# Editing a nanobody against a YCII-related domain-containing protein

The target is a YCII-related domain-containing protein from Tremellomycetes.

Target sequence: MPRFMVYAPDYPNVLEARMKVRPRHVERAKPDLAGGVNVYGGAFLPKAGSKAREAKLPEGAVNYAGSFMVYIFPTVDDVWARLKSDVFWTEGIWDKERVIVEELID

Starting nanobody, numbered sequentially rather than by an antibody scheme: QVQLVESGGGLVQPGGRLRLSCAASGFTFRRADMQWYRQSPGTERELVAAIMSSGGFTDYGDSVKGRFTISRDNAKTTVYLEMNSLKPEDTATYYCSAWHFFNDYWGRGTQVTVSS

A model of the two together, with the target as the first chain:
Amino acid sequence: MPRFMVYAPDYPNVLEARMKVRPRHVERAKPDLAGGVNVYGGAFLPKAGSKAREAKLPEGAVNYAGSFMVYIFPTVDDVWARLKSDVFWTEGIWDKERVIVEELID
Amino acid sequence: QVQLVESGGGLVQPGGRLRLSCAASGFTFRRADMQWYRQSPGTERELVAAIMSSGGFTDYGDSVKGRFTISRDNAKTTVYLEMNSLKPEDTATYYCSAWHFFNDYWGRGTQVTVSS
Repeated sequence: MPRFMVYAPDYPNVLEARMKVRPRHVERAKPDLAGGVNVYGGAFLPKAGSKAREAKLPEGAVNYAGSFMVYIFPTVDDVWARLKSDVFWTEGIWDKERVIVEELID
Repeated sequence: QVQLVESGGGLVQPGGRLRLSCAASGFTFRRADMQWYRQSPGTERELVAAIMSSGGFTDYGDSVKGRFTISRDNAKTTVYLEMNSLKPEDTATYYCSAWHFFNDYWGRGTQVTVSS
């Protein structure tokens, strides 16, 4: 089964919206992890030294710049179907124009 | 080792109240999203409430919205579920869950029975 990397950067200024819908995103991700479909994943930080990285946030808050995942699916079209069904896609968190999907070498 | 230990379950009459606690250890609690799930025999496990790692963002299942309140105490590494106006339909095993980075941790559950 092919592995695919996904780089899904967020739109600017979506942190509050991302956190509002994150419970549904996490609920959807749990069966992918348990089923071995999602073999790596997480949020990533703004670039070091950037304005967004240096922004002062309330204690405990994290400023996210997007998501990174590694999926196992038969085809790249299956990966896109999974991405387009995610609340981060449907609620306008991930920048649809900048999402990248690439097949990984074994 | 990661541990999630639920407590506070029991038998209560309809309209009653309970407070569930989940004591967590073995991971960076303040960075984890915490959830309560429940399951009755013959049903799938369902989300009851979620509280995100920071910012105080919460979500609730439709059937408990307005009756249940999730909260967390990062100093005590504990998450709570305040359950009010309990109904027989709330009878289930309640599970604490933690989503921490790329890990999904589960407690053993505590029984809540709502019966007259």

All structures and binding effects here are predicted by computation, not measured in experiments.

## CDR2 and CDR3 contacts

S54K, in CDR2, sharply decreases predicted affinity relative to the starting design, which remains the parent sequence. S54 rests against target A61, whereas the mutant has no reliable docking position. A long, positive side chain may be unwelcome near target R22.

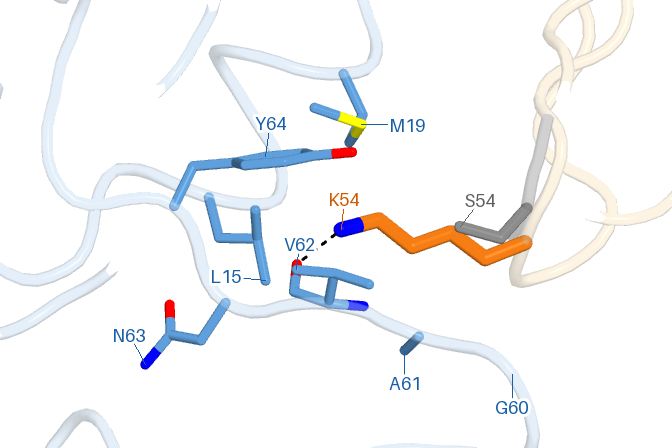
S54K beside target M19, A61 and Y64, with the old side chain gray, the new one orange and target residues blue. In every panel, a dashed line is a polar contact in that particular model; the description keeps to bonds found in a majority of the models.

With D104T in CDR3, predicted affinity decreases steeply, and the edit is dropped. D104 forms a salt bridge with target K30. Neutral threonine cannot replace that charge pairing, which may be why the complex becomes uncertain.

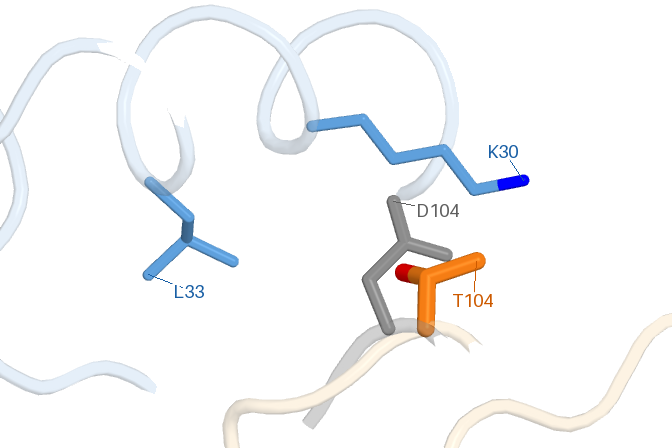
D104T near target K30 and L33.

F57Y/F102M increases predicted affinity and becomes the parent sequence. In CDR2, Y57 keeps the phenylalanine's contacts with target E16 and M19 and also reaches K20. In CDR3, M102 retains target N38, Y40 and G41 but gives up L33 and V39. Binder A50 also eases away from target P23. This mutant alone cannot divide the credit between its edits.

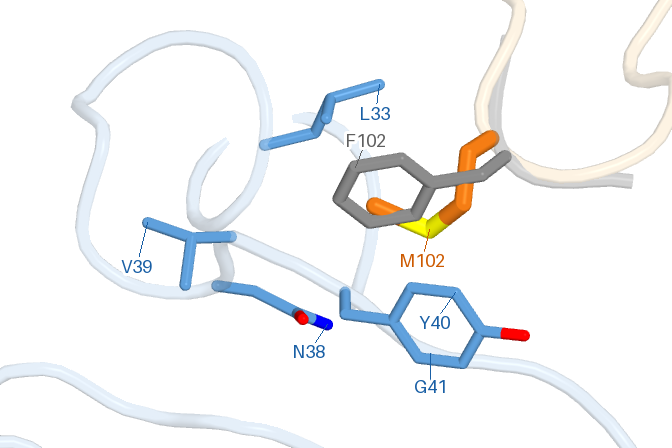
F102M with target L33 and the stretch from N38 to G41.

Predicted affinity decreases with F101G in CDR3, so F101 stays. Its ring lies against target Y40, while glycine makes no lasting contact. Both the missing aromatic surface and a floppier loop could contribute.

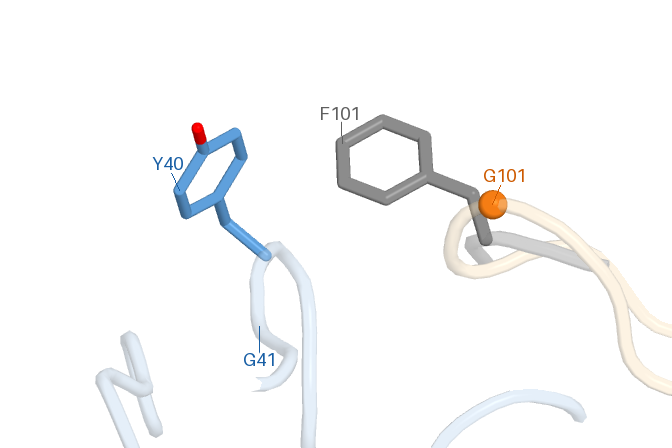
F101G next to target Y40 and G41.

## Around the target's helical face

Q35K/D59V/F101S, spanning all three CDRs, brings a large decrease in predicted affinity and is discarded. In the parent sequence, Q35 hydrogen-bonds to target K30, D59 meets target P23, and F101 touches target Y40. The mutant cannot be placed with confidence. Repulsion between the new lysine and target K30 is plausible, but any of the edits could be responsible.

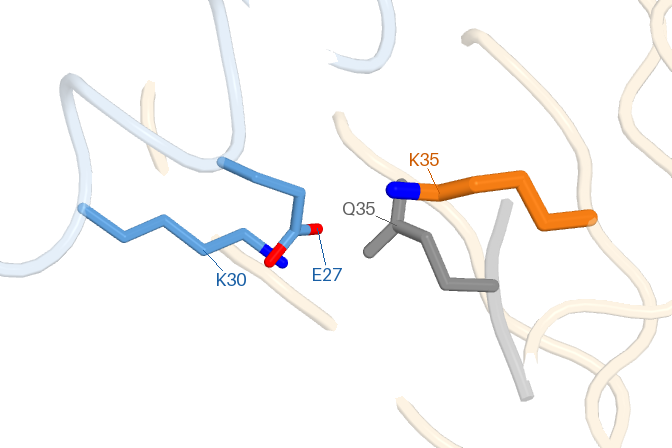
Q35K facing target E27 and K30.

The reversion Y57F greatly decreases predicted affinity, so tyrosine is kept. Y57 lies along target E16, M19 and K20, and without its hydroxyl no dependable binding arrangement emerges. That polar group may suit the charged neighbours. Phenylalanine does dock in the starting design, which has F102, so the need for tyrosine appears to depend on the rest of the sequence.

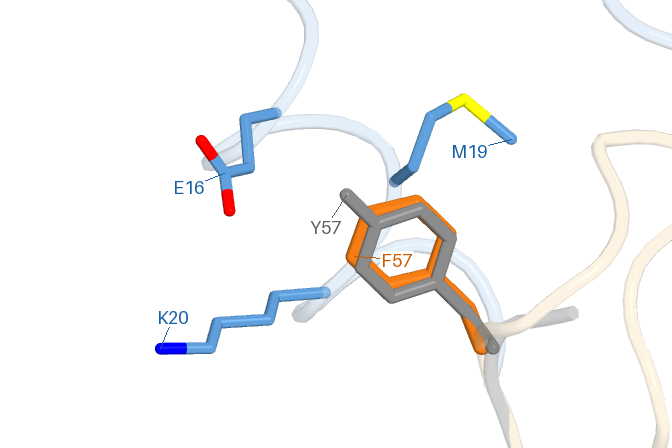
Y57F laid onto the parent sequence's pose, beside target E16, M19 and K20.

For D59S in CDR2, the decrease in predicted affinity is large, and the parent sequence stands. D59 sits against target P23, while the serine mutant has no well-defined placement. That modest contact does not explain so large an effect.

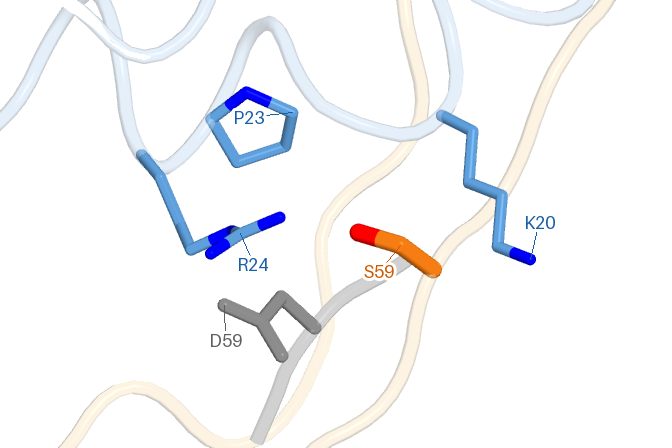
D59S near target K20, P23 and R24.

D33Q, in CDR1, strongly decreases predicted affinity and is set aside. D33 makes a salt bridge with target R22, and with glutamine the docking becomes unreliable. The longer, neutral amide is probably a poor substitute for a carboxylate paired with arginine.

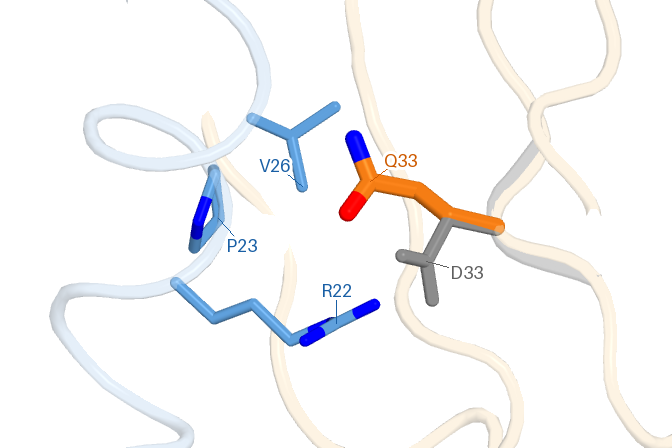
D33Q overlaid on the parent sequence's pose, with target R22, P23 and V26.

Under Q35V/S53H/S54W, predicted affinity decreases, and none of the edits is retained. H53 presses against and hydrogen-bonds to target Y64, which serine only grazes. W54 extends the contact with target A61 to L15, M19 and G60. However, V35 loses the glutamine's hydrogen bond to target K30, and that lysine trades binder S97 for Y37 as a partner. Binder W99 also leaves target A29 and L33 and picks up E27. The added CDR2 surface may fail to offset these losses, though the edits' separate effects are unknown.

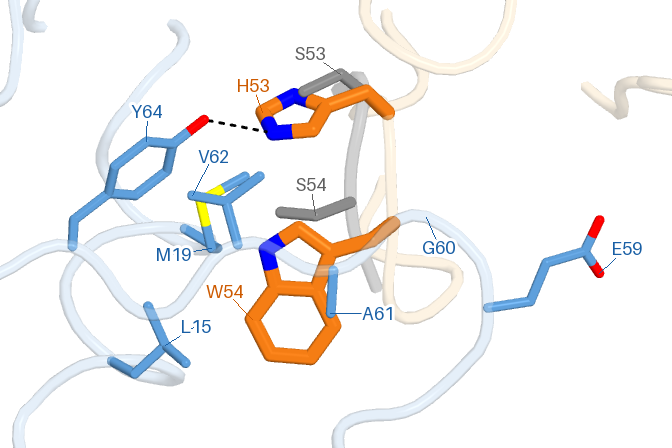
S54W and S53H among target L15, M19, G60, A61 and Y64.

A steep decrease in predicted affinity follows D33W, so aspartate remains. The salt bridge to target R22 is no longer possible, and no convincing complex forms. The indole may crowd the site, but the similar result with glutamine points to lost charge as the shared problem.

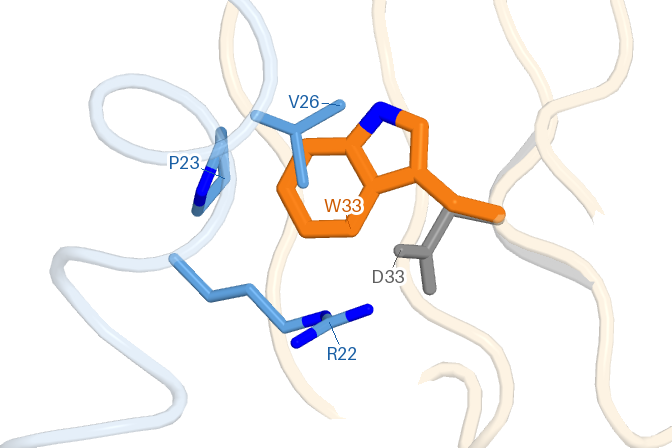
D33W superimposed on the parent sequence's pose, by target R22, P23 and V26.

A50Y/W99M decreases predicted affinity by a wide margin and is not carried forward. In the parent sequence, A50 in CDR2 just brushes target P23, while W99 in CDR3 covers target V26, A29, K30 and L33. The mutant's position on the target is unresolved. Tyrosine may be too bulky, methionine may cover the helix less well than a broad ring, or both.

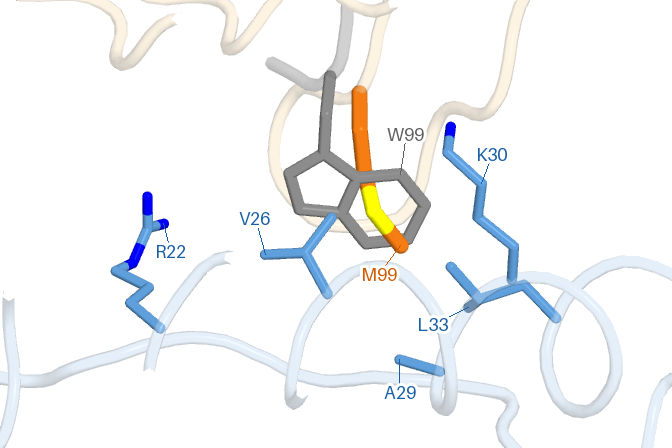
W99M against target V26, A29, K30 and L33.

## The CDRs and the target's R22, Y64 and G41

With R30S/S54D/M102N, predicted affinity increases greatly, making this mutant the parent sequence. Where S54 touches target A61, D54 nestles among target M19, R22, V62 and Y64, forming a salt bridge to R22 and a hydrogen bond to Y64. N102 exchanges the methionine's packing for contact with target L33 and a hydrogen bond to the backbone of target G41. In CDR1, R30 only skims target G60, and S30 has no stable partner.

The nanobody also shifts. Binder G55 gains a backbone-to-backbone hydrogen bond with target G60, M52 reaches target V26, and Y37 replaces S97 in bonding to target K30. Binder W99 loses target A29, and F101 loses target Y40. The new charge pair is an attractive explanation, although the edits arrive together.

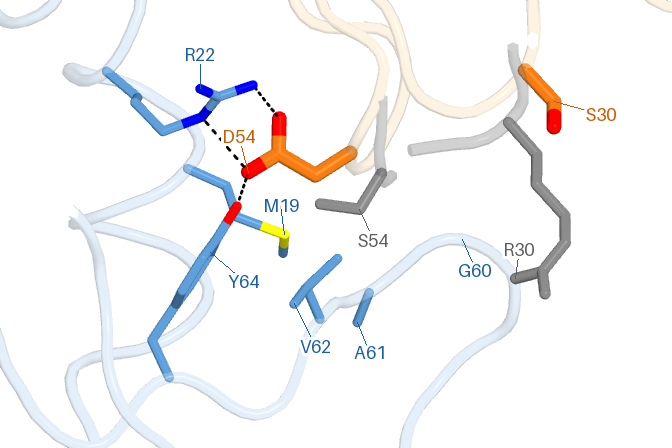
S54D and R30S with target M19, R22, G60, V62 and Y64.

D54T causes a large decrease in predicted affinity and is rejected. Threonine is similar in size to aspartate but cannot form the salt bridge to target R22, and the mutant lacks a trustworthy pose. A small polar side chain is apparently not enough in this background.

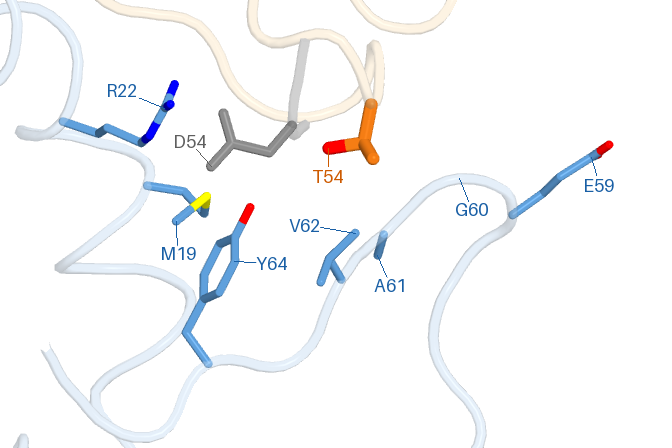
D54T beside target M19, R22, V62 and Y64.

Predicted affinity decreases sharply for M52A in CDR2, leaving the parent sequence unchanged. M52 lies across target R22, P23 and V26, whereas alanine scarcely reaches target M19 and P23. The nanobody moves, and D54 loses its packing against target M19 and R22. Binder D33 gains target V26, and the contacts around target K30 rearrange. Methionine probably both fills space against the helix and helps seat D54.

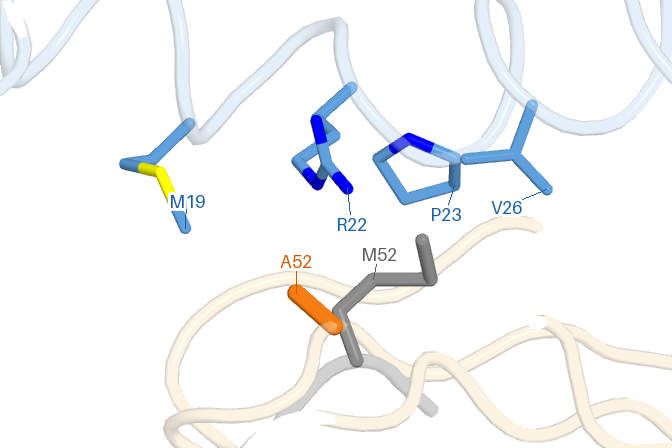
M52A near target M19, R22, P23 and V26.

H100L, in CDR3, increases predicted affinity and joins the parent sequence. Neither histidine nor leucine touches the target consistently, and the only contact gained is between framework Y37 and target E27. An effect on loop shape is possible, but the contacts do not settle the cause.

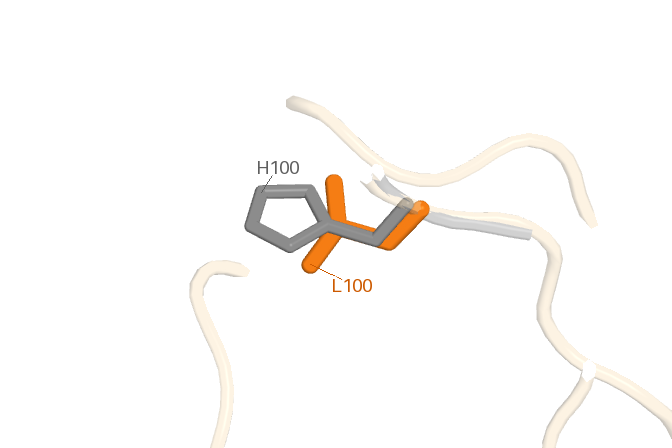
H100L, with no target residue close enough to be drawn.

The combination D54I/D59Q/S97G heavily decreases predicted affinity and is dropped. It replaces the carboxylate that engages target R22 and Y64, the aspartate against target P23, and a CDR3 serine that now has no regular target contact. No clear binding mode remains. Earlier single edits make positions 54 and 59 both plausible causes.

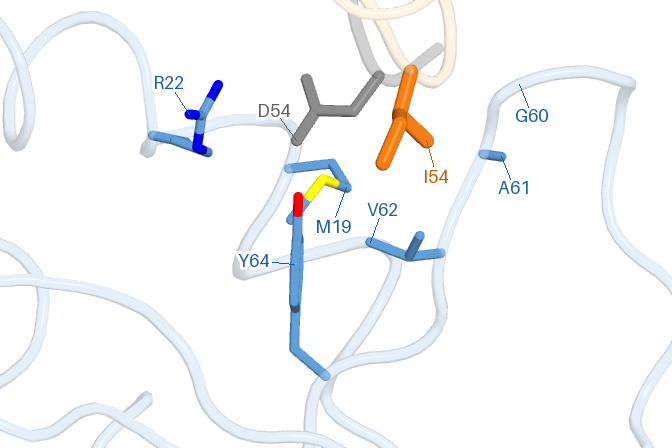
D54I among target M19, R22, V62 and Y64.

With D54Q, predicted affinity decreases greatly, so D54 stays. Glutamine keeps contact with target M19 and V62, adds A61, and hydrogen-bonds to the V62 backbone, but it loses the aspartate's links to target R22 and Y64. Binder M52 also loses target V26, and Y57 loses a hydrogen bond that it makes to target E16 in the parent sequence. As with threonine, a neutral group seems unable to stand in for the charge.

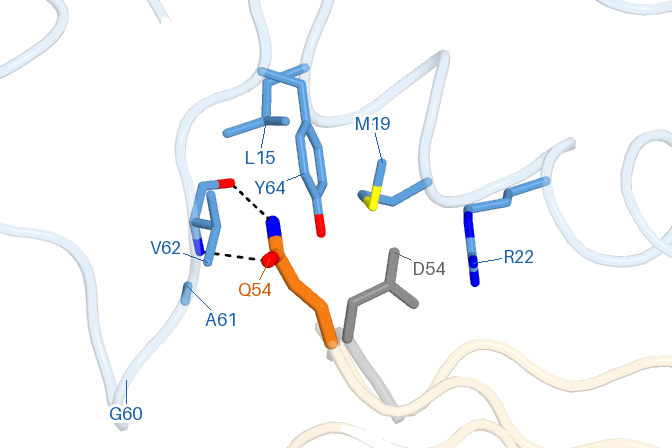
D54Q with target M19, R22, A61, V62 and Y64.

## The whole interface

The best design carries R30S/S54D/F57Y/H100L/F102N relative to the start. Its predicted affinity is far higher, and its interface is modelled with confidence.

Final sequence: QVQLVESGGGLVQPGGRLRLSCAASGFTFSRADMQWYRQSPGTERELVAAIMSDGGYTDYGDSVKGRFTISRDNAKTTVYLEMNSLKPEDTATYYCSAWLFNNDYWGRGTQVTVSS

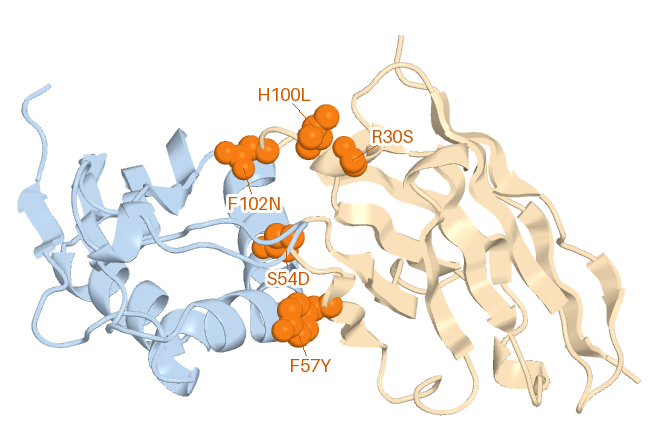
The final complex, with the target pale blue, the binder pale orange and side chains that differ from the start as orange spheres.

The predictions favor short acidic side chains facing the target's basic helix residues: binder D33 and D54 at target R22, and binder D104 at target K30. Between these charges, they favor substantial hydrophobic groups, with M52 over target P23 and V26, and probably W99 over target V26 and L33, though W99 is never edited alone.

Hydrogen bonds complete the modelled interface: Y57 to target E16, Q35 to target K30, Y37 to target E27 and K30, D54 to target Y64, and G55 and N102 to the target backbone at G60 and G41. The predictions also prefer aspartate at binder position 59 and leucine at 100, for reasons the contacts leave unclear.

They disfavor neutralizing the binder's interface aspartates, placing lysine at 54, trimming M52 and, in the background tested, removing the Y57 hydroxyl or the F101 ring. Extra contact surface alone does not ensure higher predicted affinity.